The binder, a nanobody, covers a surface of strands and neighbouring loops on a RES domain-containing protein from Bacteroidota. All structures and binding effects described here are computational predictions, with no experimental measurement behind them.

Target sequence: MILYHLDKWKYKEVWPPEGSLFADGRWNKPGQWVIYASPTISLAKLEILANESNLPVKRVCMTIEIAEKVDVFEVTQKDLPANWMEKPSPGSLIDYTKQFIESGSILMQVPSAQSYREQNYLINVRHPEFQKKVRLLDVSAEPFDIRLK

Starting nanobody: QVQLQESGGGLVQAGGSLTLSCAVSGLTSSGYTMGWFRQAPGKEREFVAAITRSGFLTYYTDSVKGRFTISRDNAKNTVFLQMNSLKPEDTAVYYCAAARQVILPAQIRPEQYDYWGQGTQVTVSS

Predicted structure:
Amino acid sequence: MILYHLDKWKYKEVWPPEGSLFADGRWNKPGQWVIYASPTISLAKLEILANESNLPVKRVCMTIEIAEKVDVFEVTQKDLPANWMEKPSPGSLIDYTKQFIESGSILMQVPSAQSYREQNYLINVRHPEFQKKVRLLDVSAEPFDIRLK
Amino acid sequence: QVQLQESGGGLVQAGGSLTLSCAVSGLTSSGYTMGWFRQAPGKEREFVAAITRSGFLTYYTDSVKGRFTISRDNAKNTVFLQMNSLKPEDTAVYYCAAARQVILPAQIRPEQYDYWGQGTQVTVSS
């Protein structure tokens, strides 16, 4: 399976991405080492656009390969509180990430707040098989067209 | 089957230039990070340069930075090493190598590359 992670240009040589160690996200508290990734570059770009007030400049795309036989911890909209898409998101979403890490799964599949019929993924960097099952295939420039603002 | 074939080695005077080529077969276009390594007699094989599958990132060992340029032509399935301002210390057998993943400079080791060429000799005379 191929996933895409967008990051700031200054982190183009930082693998695995470290952002979740220092900042909270919808699904993580600081110190939970996860990579946010999307199944398409377009969805990854949509996630960036939703969280940035200005047109993103100087972004890189990390193309990630996941091994074929990995356990996926699935979170569906039925599992979630009605306000799960709000900013700030409910603190209870962090509990799903705790369960995911404790489950021994390498991937968590979550609904996209930006595209409700699609899913995003969290990758557990501290999983014992991370080095074996998660590969960085490429790092490339990912421009955003000026019309996206 | 992946095969790597180096060419362009030879004898050159100090200050001169050479271009090494690595013809790649058995790969679909740009599926691999490509690298150059070198081995002088009595020394371990050492990293020289690498280029990501997209060509976006390139890496060089400090002793060649500014003198050597790695490039790739994915349409020709070929990787190049342009070597300028050659020094006697650059004398070695040069190997082309391929890896399925990006290997960032802090951890570049020969064991992380899956496929290797047979090598081409570069001799720099003073």

Numbering runs sequentially along each chain, not by an antibody scheme. The nanobody's CDR2 and CDR3 loops meet the target's strand from R135 to A141, strand residues V60 and E65, and loop residues W9, K12, E13 and W15. Every replacement is made in the nanobody. Each variant is built on and compared with the baseline, the best design so far.

## Variant 1: position 56

Engineered into the starting design, F to W at position 56 greatly loosens predicted binding. In CDR2, F56 packs against target W9, K12, V60, V139, S140 and A141. With W, no reliable binding pose emerges, suggesting that the larger ring does not fit this mostly nonpolar patch.

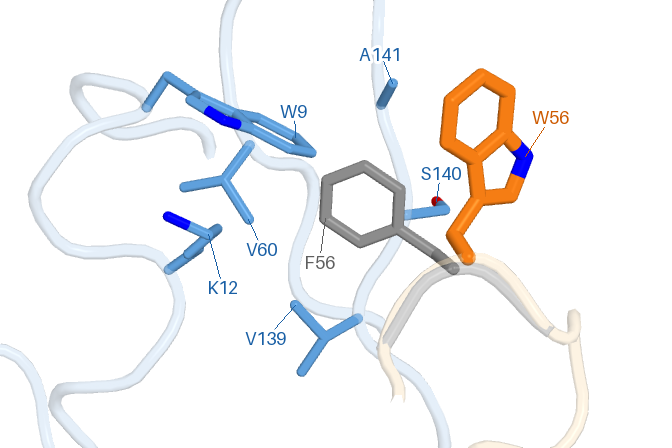
F to W at position 56 beside target W9, K12, V60 and V139 to A141, with the old side chain gray, the new one orange and target residues blue. Only one of the repeated predictions is pictured each time, with dashes for its possible hydrogen bonds; the text counts only contacts that most of the models share.

## Variant 2: positions 53, 56 and 102

The predicted affinity conferred by R to F at position 53, F to Q at 56 and V to F at 102 trails the baseline's by far. Binder R53 and V102 originally pack against target D138, and V102 also pairs its backbone with target L136. The variant cannot be placed with confidence. Polar Q may suit the F56 patch poorly, but the three effects are inseparable.

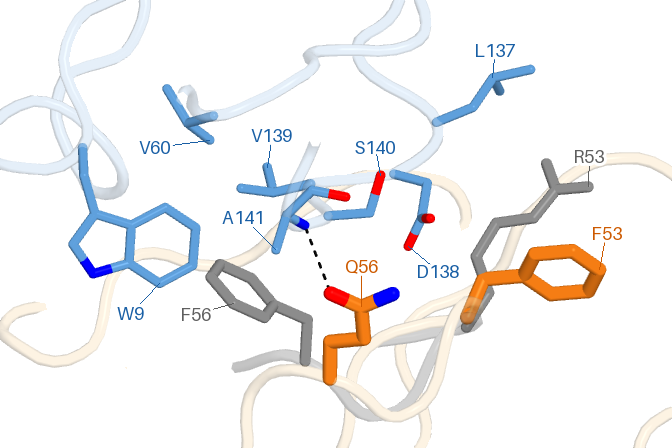
R to F at position 53 and F to Q at 56, with target W9, V60 and L137 to A141.

## Variant 3: position 58

T to I at position 58 amounts to an upgrade in predicted binding. Neither side chain at this CDR2 position touches the target steadily. Elsewhere, binder R53 stops packing on target D138, and binder R100 loses its salt bridge to target E65, so the contacts do not explain the gain. I58 joins the baseline.

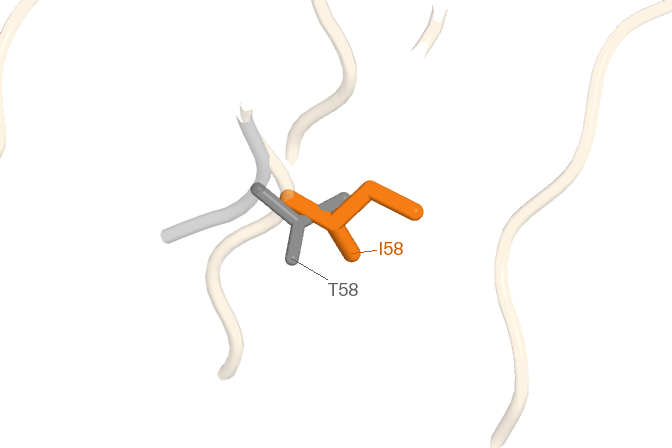
T to I at position 58, with no target residue near enough to draw.

## Variant 4: position 52

After T to H at position 52, modelled binding moves sharply downward. T52, in CDR2, only grazes target D138, and the H variant has no dependable pose. A rigid ring may crowd the spot where nearby binder S54 hydrogen-bonds to the target strand.

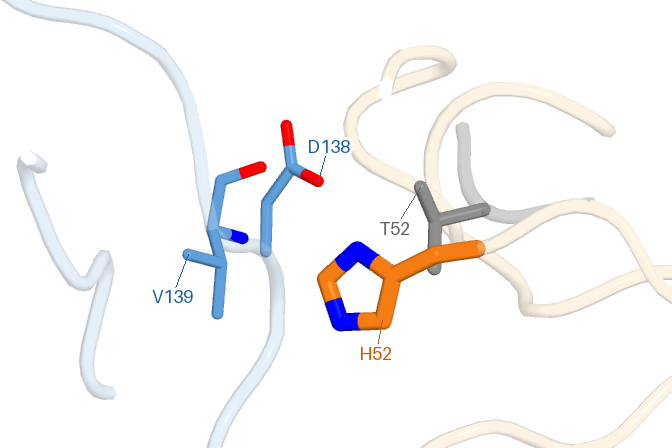
T to H at position 52, laid onto the earlier design's pose, with target D138 and V139.

## Variant 5: position 32

Per the model, Y to D at position 32 enhances recognition of the target. In CDR1, Y32 packs against target L137, whereas D32 scarcely reaches it. That packing appears dispensable, although its loss does not account for the improvement. D32 is carried forward alongside I58.

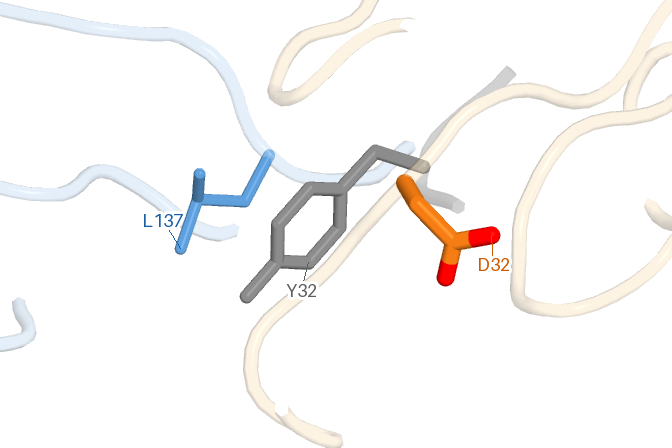
Y to D at position 32, with target L137.

## Variant 6: position 56

Introduced into the updated baseline, F to W at position 56 again loosens predicted binding severely. F56 occupies the same patch between target W9 and V139, and W again leaves the pose unresolved. The repeat supports a size limit at this site.

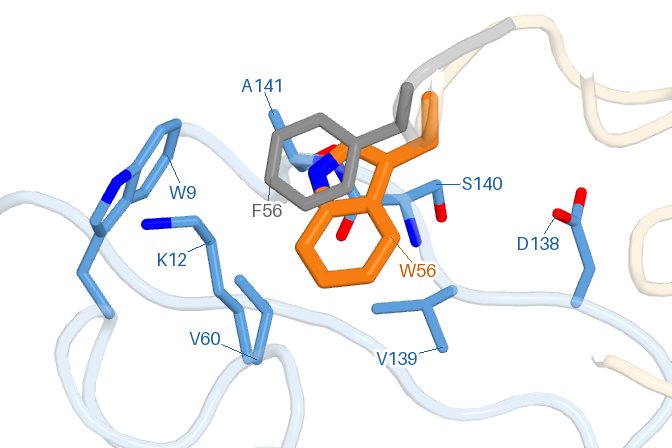
F to W at position 56, laid onto the earlier design's pose, with target W9, K12, V60 and D138 to A141.

## Variant 7: positions 31, 33 and 112

With G to E at position 31, T to S at 33 and Q to K at 112, computed affinity falls far short of the baseline's. G31, in CDR1, brushes target L137, whereas E31 puts a negative charge near target E65. Positions 33 and 112 make no steady contact before or after, and binder L104 loses its packing on target W15 and L136. Charge repulsion is a plausible contributor, but it is not isolated.

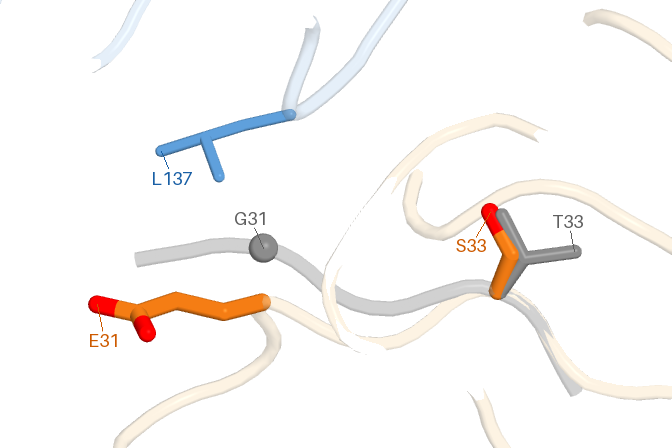
G to E at position 31 and T to S at 33, with target L137.

## Variant 8: positions 56, 57 and 105

Together, F to L at position 56, L to Y at 57 and P to K at 105 are a major downgrade to predicted binding. In the baseline, F56 fills its patch, L57 packs on target E13 and V139, and P105 in CDR3 lightly touches E13. No credible pose remains. Disturbed CDR2 packing may be responsible, though no single replacement can be blamed.

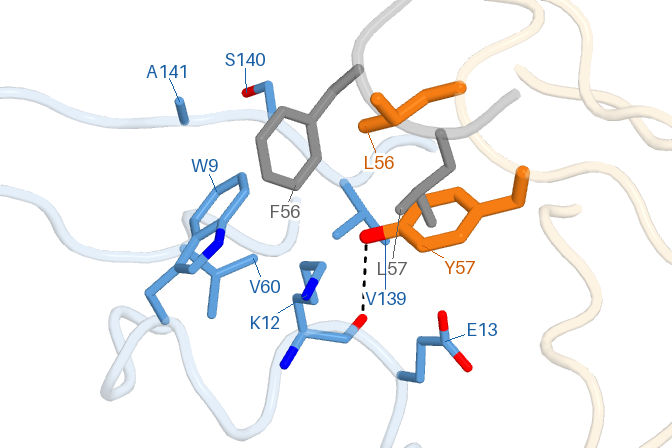
F to L at position 56 and L to Y at 57, with target W9, K12, E13, V60 and V139 to A141.

## Variant 9: positions 32, 33 and 112

Modelled binding drops steeply after D to F at position 32, T to D at 33 and Q to R at 112. Of the original residues, only D32 touches the target, and only faintly, at L137. The variant nevertheless lacks a reliable pose, which these sparse contacts do not explain.

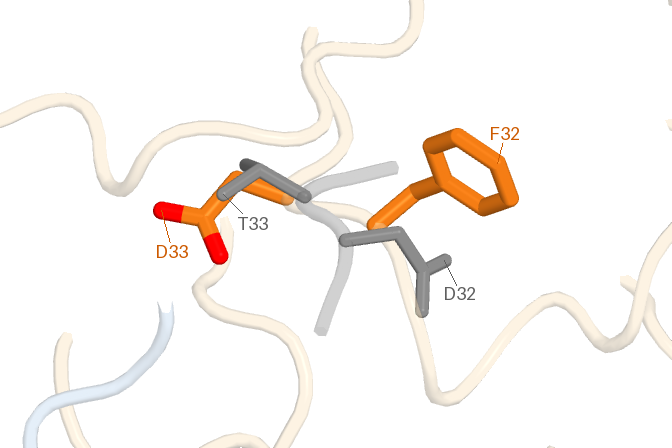
D to F at position 32 and T to D at 33, with no target residue near enough to draw.

## Variant 10: position 102

V to M at position 102 is predicted to impair recognition of the target. Like V, M in this CDR3 position forms a backbone hydrogen bond with target L136 and packs on L136 and D138, but it also reaches V139. Binder L57 loses V139 and gains target K12, while binder Q101 gains packing on target R135. The longer side chain may displace L57, so that compact V fits better.

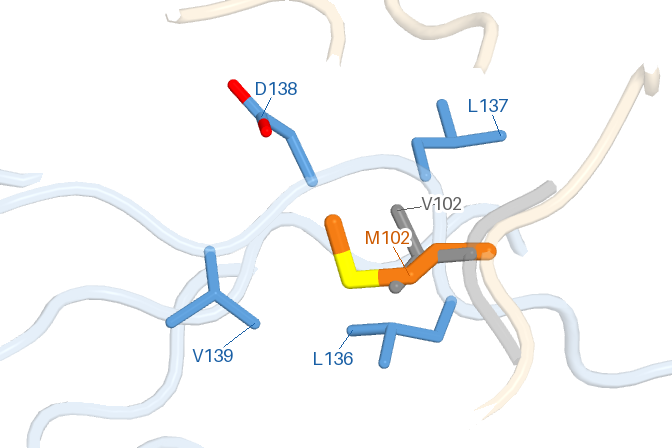
V to M at position 102, with target L136 to V139.

## Variant 11: position 106

Built into the baseline, A to P at position 106 loosens predicted binding. Neither residue contacts the target steadily, but nearby binder L104 loses its packing on target L136. Proline restricts the backbone and may reshape CDR3, although the link to the outcome is uncertain.

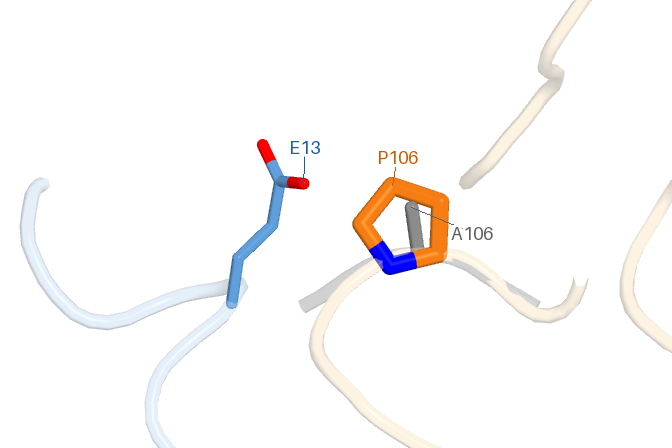
A to P at position 106, with target E13.

## Variant 12: position 57

The affinity expected from L to R at position 57 lies far below the baseline's. L57 packs between target E13 and V139, and the R variant has no trustworthy pose. Although R could in principle pair with E13, the site seems to prefer a smaller, nonpolar side chain against V139.

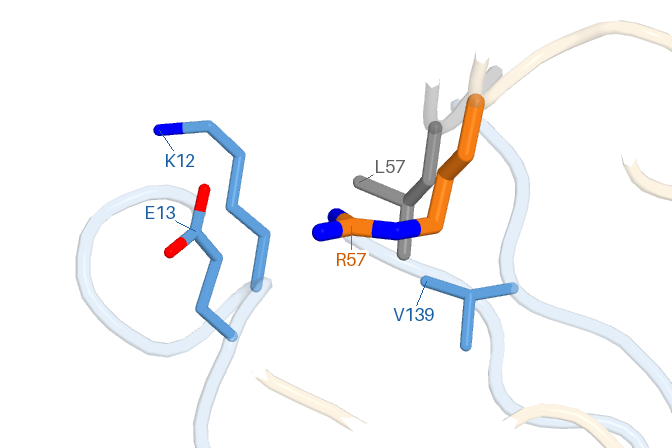
L to R at position 57, with target K12, E13 and V139.

## Variant 13: position 104

L to P at position 104 is a downgrade to predicted binding. Both residues pack against target E13, W15 and L136, so the identity of the partners does not explain the decline. Proline may cover them less fully or strain CDR3.

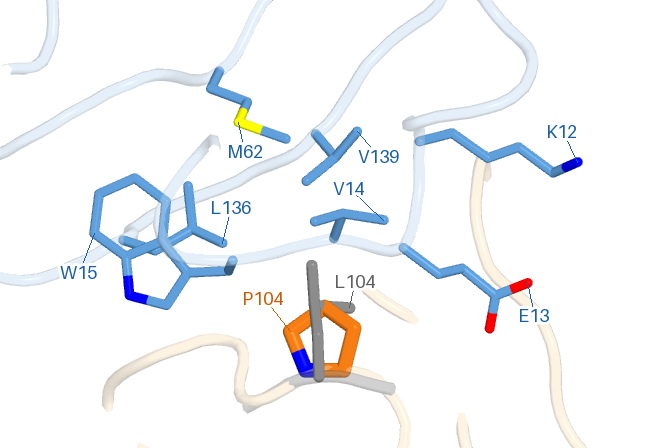
L to P at position 104, with target K12 to W15, M62, L136 and V139.

## Variant 14: position 101

Following Q to I at position 101, computed binding moves far downward. Q101, in CDR3, has only glancing contact with target R135 and L136, yet the I variant yields no convincing pose. A branched, nonpolar residue may sit poorly beside charged R135 or disturb the backbone pairing of binder V102.

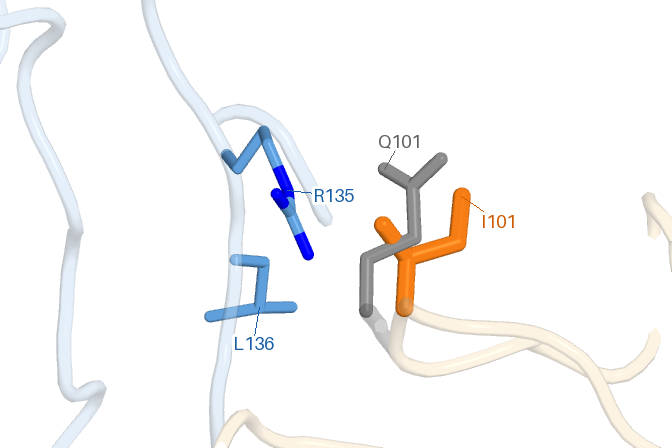
Q to I at position 101, with target R135 and L136.

## Variant 15: positions 32, 56 and 112

Per the model, combining D to Y at position 32, F to V at 56 and Q to R at 112 strongly impairs recognition. V56 retains target W9, V139 and S140 but loses K12, V60 and A141, while Y32 and R112 make no steady contact. Binder S54 and L57 gain packing on target S140 and K12, respectively, and binder Y59 loses its packing on target E13. An underfilled patch at position 56 is a plausible cause, but the variant also reverses the favorable replacement at 32.

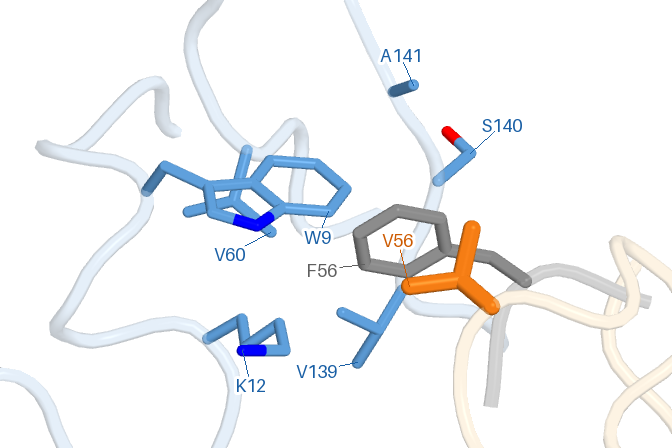
F to V at position 56, with target W9, K12, V60 and V139 to A141.

## Variant 16: positions 30, 59 and 104

Engineered in together, S to T at position 30, Y to K at 59 and L to G at 104 greatly loosen predicted binding. In the baseline, S30 skims target E65 and L137, Y59 hydrogen-bonds to and packs on target E13, and L104 covers target E13, W15 and L136. The variant's pose is indeterminate. Removing both the ring and the leucine side chain may leave that target loop unsupported, but their shares are unknown.

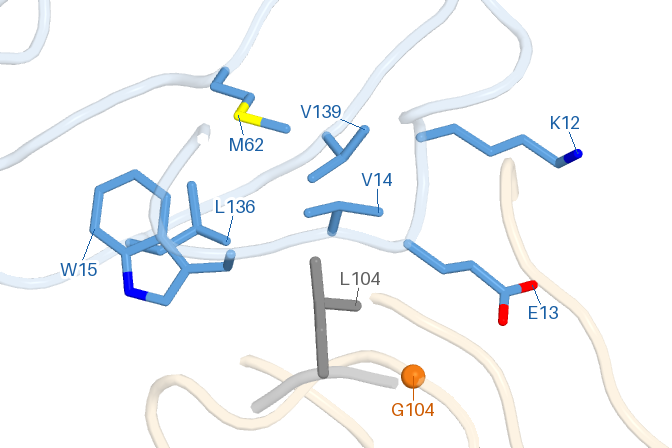
L to G at position 104, with target K12 to W15, M62, L136 and V139.

## Variant 17: positions 33, 52 and 106

The predicted affinity conferred by T to S at position 33, T to N at 52 and A to P at 106 exceeds the baseline's. Where T52 only grazes target D138 and V139, N52 hydrogen-bonds to D138 and the V139 backbone. Positions 33 and 106 still make no steady contact. Binder R53 regains D138, R100 regains its salt bridge to target E65, and Q101 packs on target R135, while L104 loses target W15 and L136.

The small amide of N52 plausibly suits the strand better than the ring of H. It is not tested alone, however, and P106, unfavorable by itself, may behave differently here. All three replacements are kept.

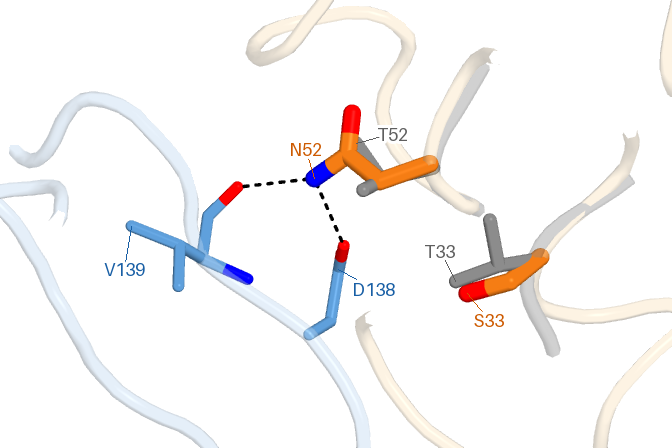
T to N at position 52 and T to S at 33, with target D138 and V139.

## The resulting design

Variant 17 is the best design overall, carrying D32, S33, N52, I58 and P106. It has a confidently modelled interface and is predicted to bind far better than the starting nanobody.

Final sequence: QVQLQESGGGLVQAGGSLTLSCAVSGLTSSGDSMGWFRQAPGKEREFVAAINRSGFLIYYTDSVKGRFTISRDNAKNTVFLQMNSLKPEDTAVYYCAAARQVILPPQIRPEQYDYWGQGTQVTVSS

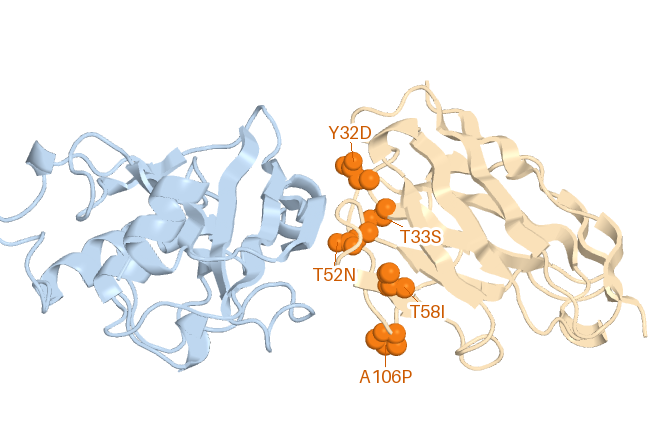
The whole final complex, with the target pale blue, the binder pale orange and side chains that differ from the start as orange spheres.

## What the target wants

The predictions favor a binder that grips the target strand from R135 to A141 with both CDR2 and CDR3. In CDR2, small polar side chains, N52 and S54, hydrogen-bond to target D138 and the V139 backbone. Position 56 favors F against the patch around target W9, V60 and V139, since W fails alone and Q, L and V appear only in much weaker combinations. Position 57 favors nonpolar L against V139, and Y59 supplies a ring and a hydrogen bond to target E13.

In CDR3, the predictions favor compact V102 pairing its backbone with target L136, polar Q101 beside target R135, and L104 against target E13. The best design also pairs R100 with target E65, although an earlier variant improves while losing that salt bridge. Away from the main contacts, D32 and I58 each help for reasons that remain unclear.

The models argue against extra bulk at binder positions 52, 56 and 102, R at 57, I at 101 and P at 104 and, more tentatively, against a negative charge near target E65.